Interviewer: The target is a ThiS family protein from unclassified Deltaproteobacteria, possibly a single domain of it. An antibody Fv meets it along several strands, with neighbouring loops and the edge of a helix.

Target sequence: MAEVNIQGIFGNRFLREKFILNLKEGVSIKEVFSKIDSHLKIKFFKKNLKGLSGGIVILVNGQPVRSPSESDISIKDDDQISILRVIAGG

Starting Fv: VH: EVQLQQSGPELVKPGASVKMSCKASGYTFTSALIHWNKQSHGKSLEWIGYIYPGKGITGYNHKFKGKATLTVDKSSSTAYMDVRTLTSEDSAVYYCGRDDFYAFDYWGQGTTLTVSS VL: DVLMTQTPLSLPVSLGDQASISCRSSQTDDNFIYVLNLEWYLQKPGQSPKLLIYKASDRYSGVPDRFSGSGSGTDFTLKISRVEAEDLGVYYCFQDRSNRGTFGGGTKLEIK

Modelled complex:
């Protein structure tokens, strides 16, 4: 099962979530974002698929995904996905 | 050093409202969240909600929507909680807590609210 | 709504004993298993709660290493390897979720 970690201010909402998705083998990041939105009952991550605008960083197994809408990365069971809004410490 | 200084105890009648305060010092007020928690005498804690002073973003436990309202005054580094339509079930100690995006790492001393005829 | 069930409700110990406190989430979803951002707090008599553990296993600054947190999904444990008098009080777990944070009912650690 894939692990999802979300932390930061996303739109008009603070999110601090850590949960596991039961994925079929080989799903796209788009599908993962749709599942996150559905689980959290929001309409945010699917809409922001095209970019990392607003300081959003997406990591898959610690590796940055710069263009999630154009990525060919297949998200599998046991993958780790982090979605972080960079909150400036200074 | 980080400190959260809460307002003093309140004795109020049912049906009234109360506004309690949490004055922050020792850090940049707009850089962290303030959460509020309720503890009825001899019982566990209940999470009420948060406010992010940097943008005025709030989130509430659904049990407290319409009951509690969270605000801030950035110029005085003070968070407020207004509790409305008081009943005896609102009698509790109320804590504010700082959240640096990981956990409630600093807590105020608590404000005791007693709702009595 | 998620319930956080702590066991035991009361844990009598002798000083120097090992103590173990459990916290279980009622959280379920047919397609999901949650790994919680789980915290542990200690409230000593007449005091505000104090943070011990966050992210299930990370000790907060200044917390002695006799405290350890473990678990994932729905089952979490706080262990104290050698109980000292300063450790007595009520322990609370907290499921740290956006807009849905829930405290457990508490476990009182007290002398036999």
């Amino acid at each position: 099962m894939a692990e999802v970690n979300i932390q930061g201010i996303f739109g008009n909402r603070f999110l601090r979530e850590k949960f596991i998705l039961n994925l079929k083998e080989g799903v796209s990041i788009k599908e993962v974002f749709s599942k996150i939105d559905s689980h959290l009952k929001i309409k945010f991550f699917k809409k922001n698929l095209k970019g990392l605008s607003g300081g959003i960083v997406i990591l898959v197994n610690g590796q940055p995904v710069r263009s999630p809408s154009e990525s060919d990365i297949s998200i599998k069971d046991d993958d780790q996905i982090s979605i972080l809004r960079v909150i400036a410490g200074g | 050093e980080v400190q959260l200084q809460q307002s003093g105890p309140e004795l109020v009648k049912p049906g009234a409202s109360v506004k309690m305060s949490c004055k922050a010092s020792g850090y940049t007020f707009t850089s962290a969240l303030i959460h509020w928690n309720k503890q009825s005498h001899g019982k566990s804690l209940e999470w009420i909600g948060y406010i992010y002073p940097g943008k005025g973003i709030t989130g509430y436990n659904h049990k407290f929507k319409g009951k509690a309202t969270l605000t801030v005054d950035k110029s005085s580094s003070t968070a407020y909680m207004d509790v409305r339509t008081l009943t005896s079930e609102d009698s509790a100690v109320y804590y504010c807590g700082r959240d640096d995006f990981y956990a409630f790492d600093y807590w105020g001393q608590g404000t005791t609210l007693t709702v009595s005829s | 709504d998620v319930l956080m069930t702590q066991t035991p409700l009361s844990l009598p110990v002798s000083l120097g004993d090992q103590a173990s406190i459990s916290c279980r989430s009622s959280q379920t979803d047919d397609n999901f298993i949650y790994v919680l951002n789980l915290e542990w707090y200690l409230q000593k008599p007449g005091q505000s709660p104090k943070l011990l553990i966050y992210k299930a296993s990370d000790r907060y600054s200044g917390v002695p290493d006799r405290f350890s947190g473990s678990g994932s999904g729905t089952d979490f444990t706080l262990k104290i390897s050698r109980v000292e008098a300063e450790d007595l009080g009520v322990y609370y777990c907290f499921q740290d979720r956006s807009n849905r944070g829930t405290f457990g009912g508490g476990t009182k650690l007290e002398i036999k």

How should I read the results?

Designer: Every structure and binding effect here is predicted by computation, and none is measured in a laboratory. Numbering runs sequentially along each chain, without an antibody scheme. Each mutant is built on and compared with the incumbent, the best design so far.

Interviewer: Take heavy-chain I57→T with light-chain Y34→G/S98→A. I57 rests on target N12, Y34 grazes target F19 and I20, and S98 hydrogen-bonds to target R16 and E17. Quick sanity check: gain, loss, or wash?

Designer: A large predicted loss. No reliable binding geometry emerges, so the contacts cannot show which mutation is responsible.

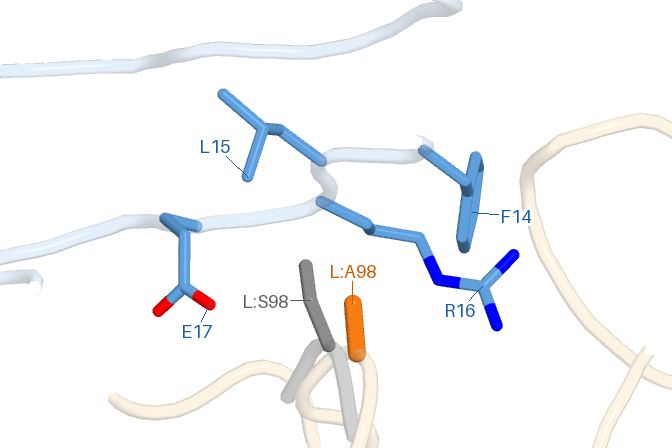
Light-chain S98→A near target R16 and E17, with the old side chain gray, the new one orange and target residues blue. Each close-up shows one of several predicted models, with close polar atoms joined by dashes; the text goes by what most predictions agree on, which may be fewer bonds.

Interviewer: In heavy-chain L33→I/Y52→R with light-chain D96→R, the old residues touch target F14, I9 and R16 respectively, the last through a salt bridge. Does this make a weaker binder?

Designer: Yes, it is predicted to be far weaker, with no dependable placement. An arginine in place of the acid could repel target R16, but that mutation is not isolated.

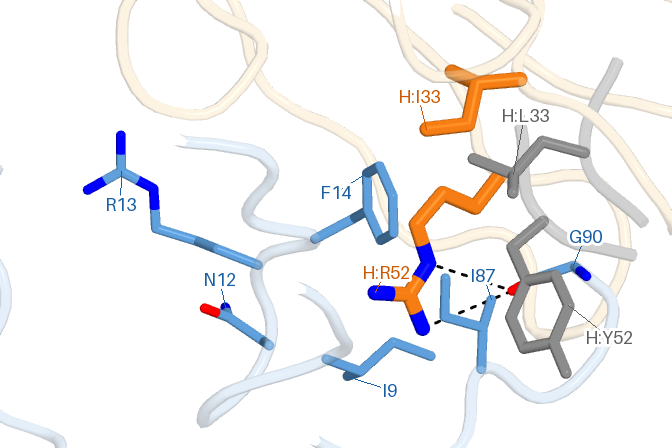
Heavy-chain Y52→R/L33→I near target I9, N12 and F14.

Interviewer: Consider heavy-chain I57→F/F101→Y with light-chain N37→S. I57 touches target N12, F101 lies against target I9 and F14, and N37 skims target R16 to K18. Does binding improve or worsen?

Designer: It worsens in the prediction. The complex is too uncertain to say why.

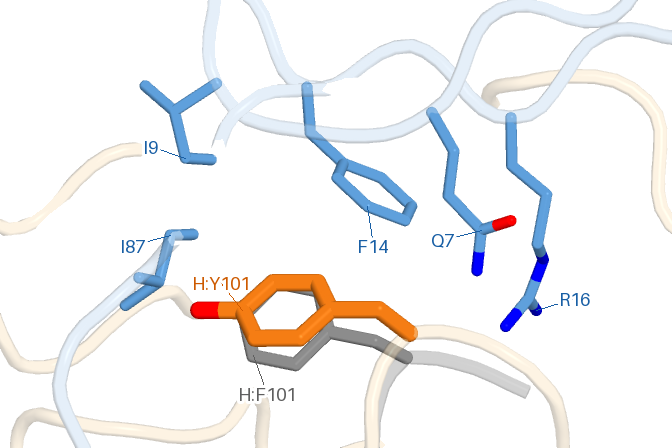
Heavy-chain F101→Y among target Q7, I9, F14 and R16.

Interviewer: Can light-chain Y34→G alone, removing the ring that grazes target F19 and I20, be regarded as beneficial?

Designer: No, it is predicted to be inconsequential. Glycine also just brushes that strand, suggesting the ring adds little. The starting design remains the incumbent.

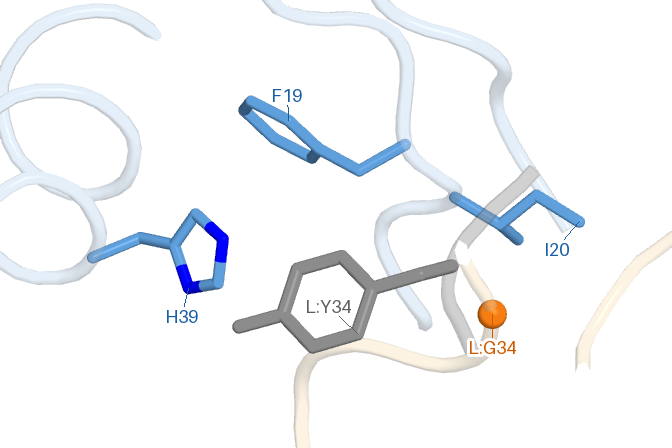
Light-chain Y34→G near target F19, I20 and H39.

Interviewer: Heavy-chain L33→V shortens a side chain resting on target F14. Gain, loss, or wash?

Designer: A predicted gain, and this becomes the incumbent. Valine still meets target F14. Heavy-chain D99 and F101 add packing on target R16 and G8 respectively, and light-chain N37 hydrogen-bonds to the backbone of target K18, although light-chain D96 loses its salt bridge. The smaller residue may let its neighbours settle closer.

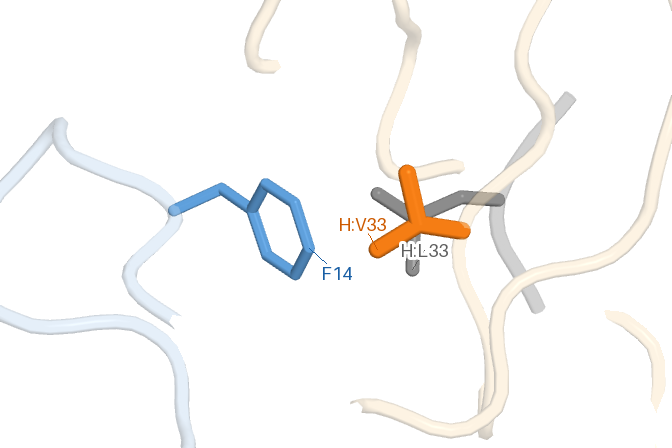
Heavy-chain L33→V beside target F14.

Interviewer: Light-chain S98 now only brushes target R13, E17, H39 and L40. Does S98→G weaken binding?

Designer: No, predicted binding is about unchanged, and the incumbent stays. The glycine backbone hydrogen-bonds to target R13 and E17. Possibly offsetting that, light-chain K55 loses its bond to target Q7, and light-chain R100 nears the like-charged target K41.

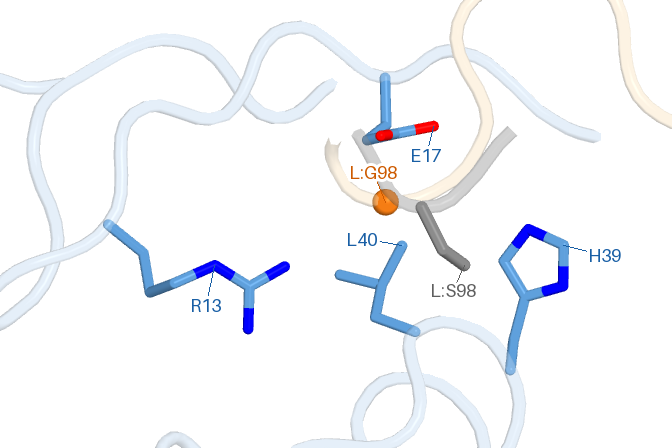
Light-chain S98→G near target R13, E17, H39 and L40.

Interviewer: Now heavy-chain V33→S/F104→L with light-chain L36→Y. V33 contacts target F14, F104 grazes target R16, and L36 lies on target K18 and I20, pairing backbones with K18. Can you tell me whether binding improves or worsens?

Designer: It is computed to worsen greatly. No trustworthy arrangement appears, and this mutant alone cannot separate the three effects.

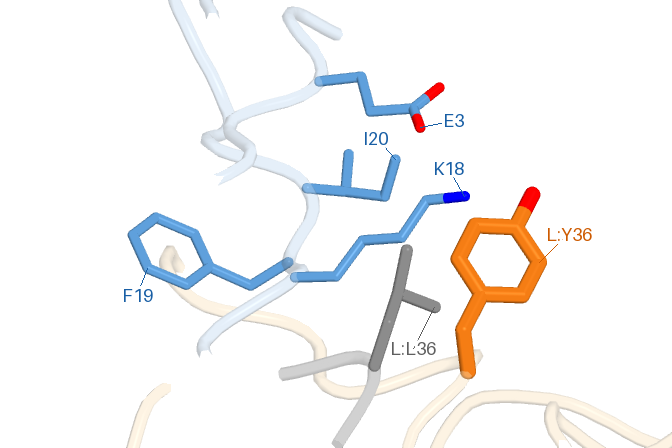
Light-chain L36→Y near target E3, K18, F19 and I20.

Interviewer: Can light-chain L36→Y by itself, at that contact with target K18 and I20, be called beneficial?

Designer: No, it is predicted to be highly detrimental. Tyrosine hardly reaches target K18, and the backbone pairing disappears, as do hydrogen bonds from light-chain N37 and K55. The ring is probably too bulky for the two backbones to lie together.

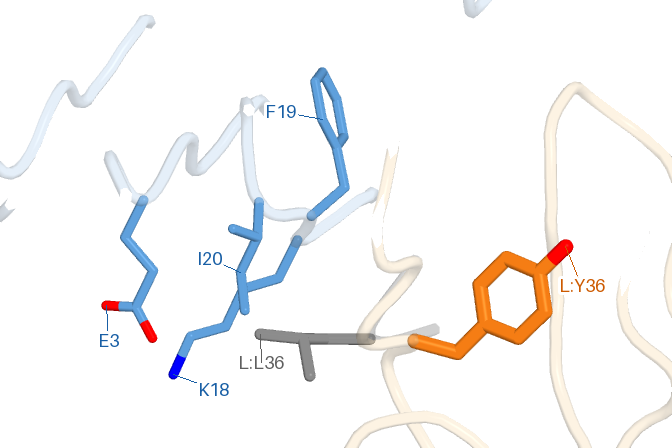
Light-chain L36→Y with target E3 and K18 to I20.

Interviewer: Take heavy-chain Y52→K with light-chain F32→L/K55→E. Y52 touches target I9, and F32 covers target L21, L23 and K35. K55 hydrogen-bonds to target N5 and Q7. Gain, loss, or wash?

Designer: A large predicted loss, without a credible docking. Losing the tyrosine's packing or the lysine's hydrogen bonds might contribute, but neither is tested alone.

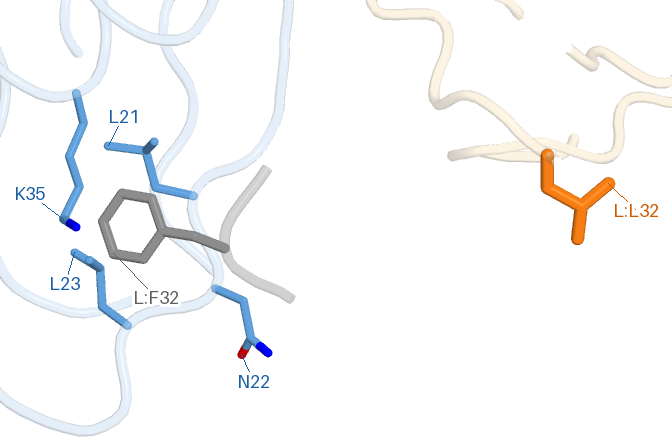
Light-chain F32→L near target L21, L23 and K35, with the mutant overlaid on the earlier design's pose.

Interviewer: Heavy-chain V33→T/I57→Y/Y102→G replaces residues that pack against target F14, touch target N12 and bond through the backbone to target R16, respectively. Is this a weaker binder?

Designer: Yes, it is expected to be much weaker. Its position on the target is unresolved, so the cause stays open.

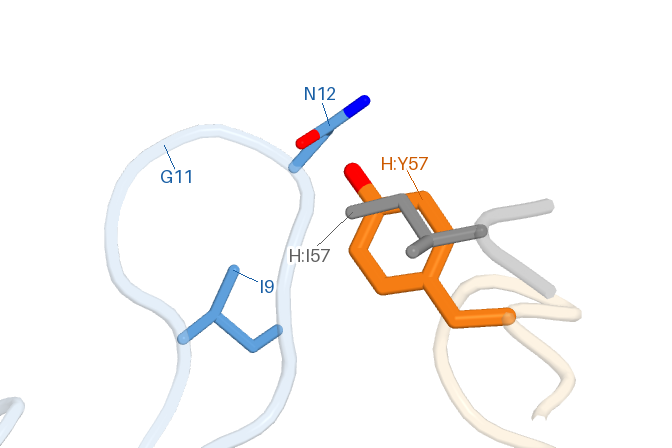
Heavy-chain I57→Y near target I9, G11 and N12.

Interviewer: Consider heavy-chain F101→E with light-chain N37→K/K55→L. F101 nestles among target Q7, G8, I9, F14 and I87. N37 hydrogen-bonds to target E17 and K18, and K55 to target N5 and Q7. Does binding improve or worsen?

Designer: The prediction is that it worsens. The glutamate touches only target R16, the new lysine bonds to that arginine's backbone but brings like charges together, and the leucine keeps only packing on target K18. Vacating the largely nonpolar patch plausibly hurts, though all three mutations may contribute.

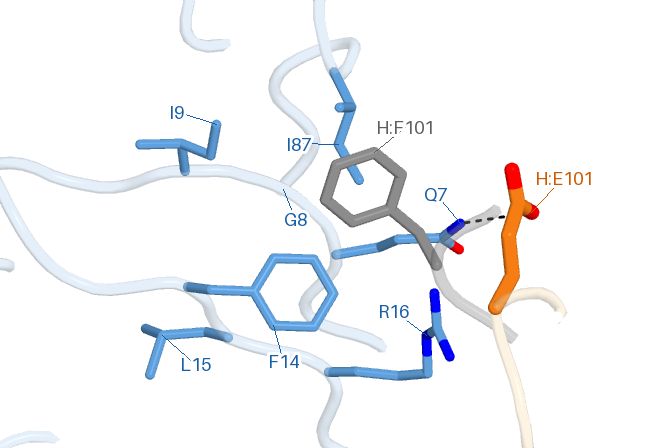
Heavy-chain F101→E among target Q7, I9, F14, R16 and I87.

Interviewer: Light-chain F32 lies against target L21, L23 and K35 and pairs backbones with target N22. Can F32→D be regarded as beneficial?

Designer: Yes, it is predicted to be beneficial, and it becomes the incumbent. The backbone pairing survives, while the ring's packing and a bond from light-chain N37 to target K18 go. An acid may suit the nearby target K35, but the contacts at this stage do not explain the gain.

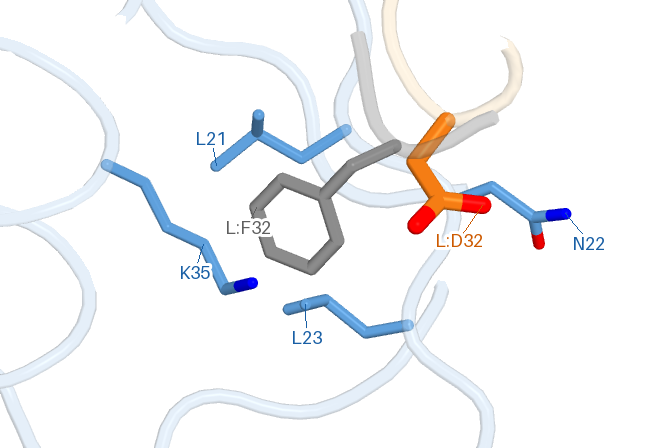
Light-chain F32→D near target L21, N22, L23 and K35.

Interviewer: Light-chain I33 sits against target F19, L21 and H39. Quick check on I33→Y: gain, loss, or wash?

Designer: A large computed loss. Tyrosine keeps those neighbours and adds a hydrogen bond to the backbone of target K35, so the contacts offer no explanation. Crowding is one possibility.

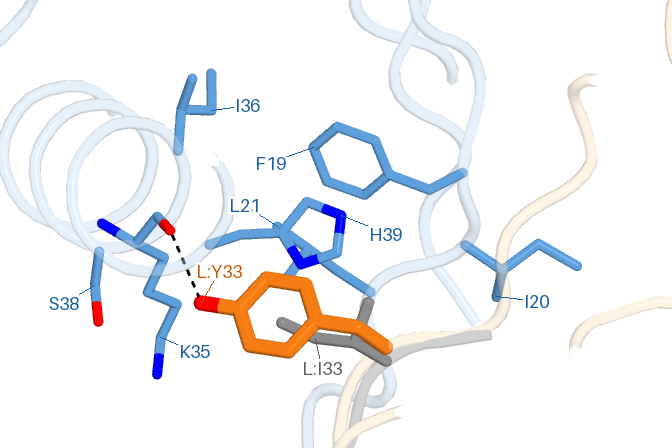
Light-chain I33→Y among target F19, L21, K35 and H39.

Interviewer: Now heavy-chain H35→Y with light-chain Y34→V/E39→D. H35 touches target F14, Y34 now rests on target M1 and I20, and E39 forms a salt bridge with target R16. Does this weaken binding?

Designer: No, modelled binding is about the same, so the mutations are not kept. The tyrosine meets target F14, the aspartate preserves the bridge, and the valine loses packing but retains a backbone bond to target I20. The essentials seem conserved.

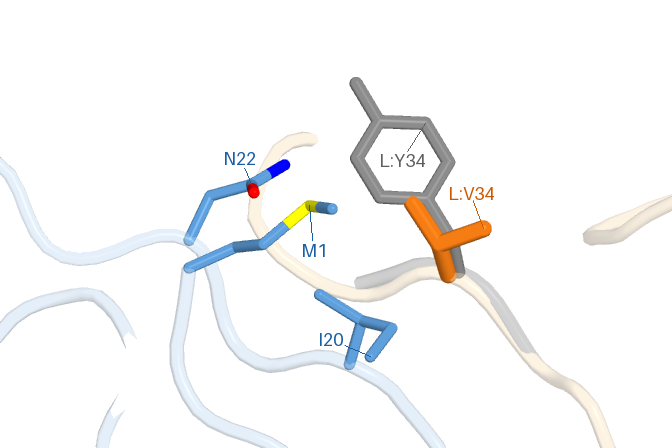
Light-chain Y34→V near target M1, I20 and N22.

Interviewer: Light-chain Y34→E puts an acid in place of that ring on target M1 and I20. Does it improve or worsen binding?

Designer: Neither; it looks neutral in the prediction, and the incumbent stays. Again the packing goes while the backbone bond to target I20 holds, suggesting this position works mainly through its backbone.

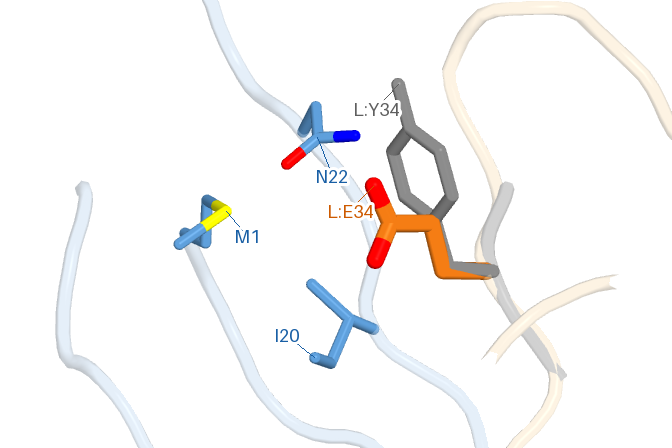
Light-chain Y34→E near target M1, I20 and N22.

Interviewer: Take heavy-chain T28→I with light-chain Y34→D/L36→P. T28 touches target G89 and G90, while Y34 and L36 pair backbones with target I20 and K18. Can this be considered beneficial?

Designer: No, it is predicted to be severely detrimental. The binder shifts, and light-chain I33 and V35 take over those pairings. The new aspartate nears the like-charged target E17, the proline has no stable contact, and heavy-chain I28 only grazes target G89. Proline cannot donate a backbone hydrogen bond, which may contribute, though its effect is not isolated.

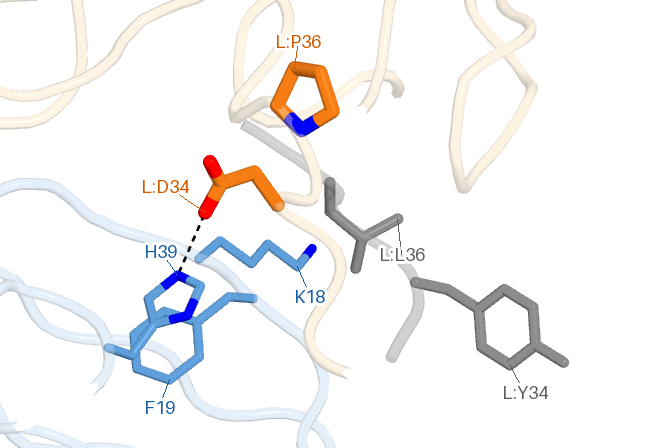
Light-chain Y34→D/L36→P near target K18, F19 and H39, with the old binder overlaid on the new pose.

Interviewer: Consider heavy-chain Y50→W/Y102→S with light-chain D96→F. Y50 packs against target F14 and hydrogen-bonds to its backbone. Y102 touches target Q7 and bonds to target R16, while D96 skims target F14, R16 and E17. Gain, loss, or wash?

Designer: A predicted gain, and all three join the incumbent. Tryptophan contacts target F14 without the hydrogen bond, serine keeps the backbone bond to target R16, and phenylalanine lies against both of those target residues. Heavy-chain K55 also gains a bond to the backbone of target G11. Fuller aromatic enclosure of target F14 may help, but no single mutation can be credited.

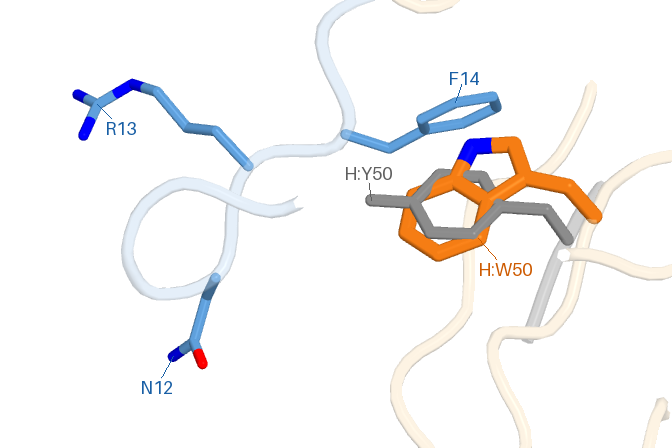
Heavy-chain Y50→W near target N12, R13 and F14.

Interviewer: Does heavy-chain W50→F, shrinking the ring on target F14, make a weaker binder?

Designer: No, predicted binding is essentially unchanged, and tryptophan stays. Phenylalanine also rests on target F14, so either ring appears sufficient.

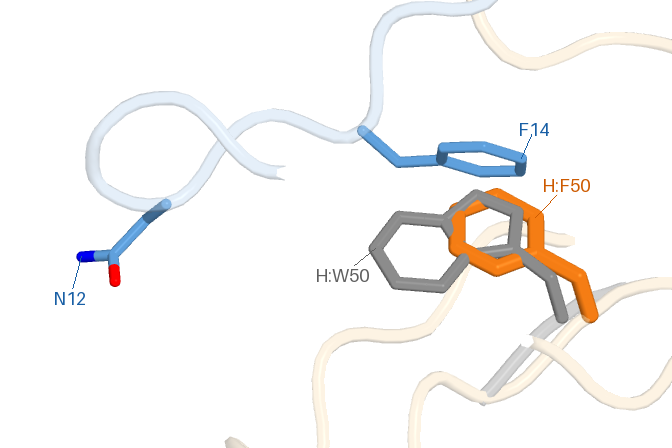
Heavy-chain W50→F near target N12 and F14.

Interviewer: Which design comes out best overall?

Designer: The one carrying heavy-chain L33→V/Y50→W/Y102→S and light-chain F32→D/D96→F. It is predicted to bind far better than the start, with moderate confidence in the interface. In this complex, light-chain D32 does form a salt bridge with target K35.

Final Fv: VH: EVQLQQSGPELVKPGASVKMSCKASGYTFTSAVIHWNKQSHGKSLEWIGWIYPGKGITGYNHKFKGKATLTVDKSSSTAYMDVRTLTSEDSAVYYCGRDDFSAFDYWGQGTTLTVSS VL: DVLMTQTPLSLPVSLGDQASISCRSSQTDDNDIYVLNLEWYLQKPGQSPKLLIYKASDRYSGVPDRFSGSGSGTDFTLKISRVEAEDLGVYYCFQFRSNRGTFGGGTKLEIK

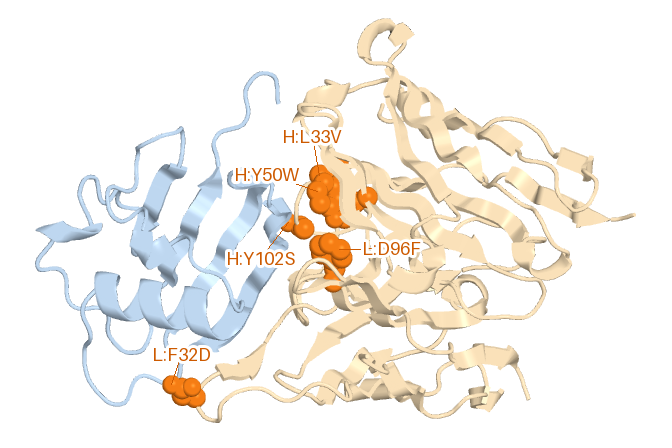
The whole final complex, with the target pale blue, the binder pale orange and side chains that differ from the start as orange spheres.

Interviewer: What does this target want from a binder?

Designer: The predictions favor nonpolar cover for target I9 and F14: aromatics at heavy-chain 50, 52 and 101 and light-chain 96, with a compact valine at heavy-chain 33. Target R16 is met by acids at heavy-chain 99 and light-chain 39, and target N5 and Q7 by light-chain K55. Many of these preferences rest on modelled contacts or combined mutations.

They also favor backbone pairing of light-chain 32, 34 and 36 with target N22, I20 and K18. In that light-chain loop, aspartate is preferred to phenylalanine at 32, and 34 tolerates glycine, valine or glutamate, while 33 and 36 do best keeping isoleucine and leucine.

The clearest thing to avoid is tyrosine at light-chain 33 or 36. Less certainly, the predictions discourage proline in the paired stretch, an acid at heavy-chain 101, and positive charge beside target R16.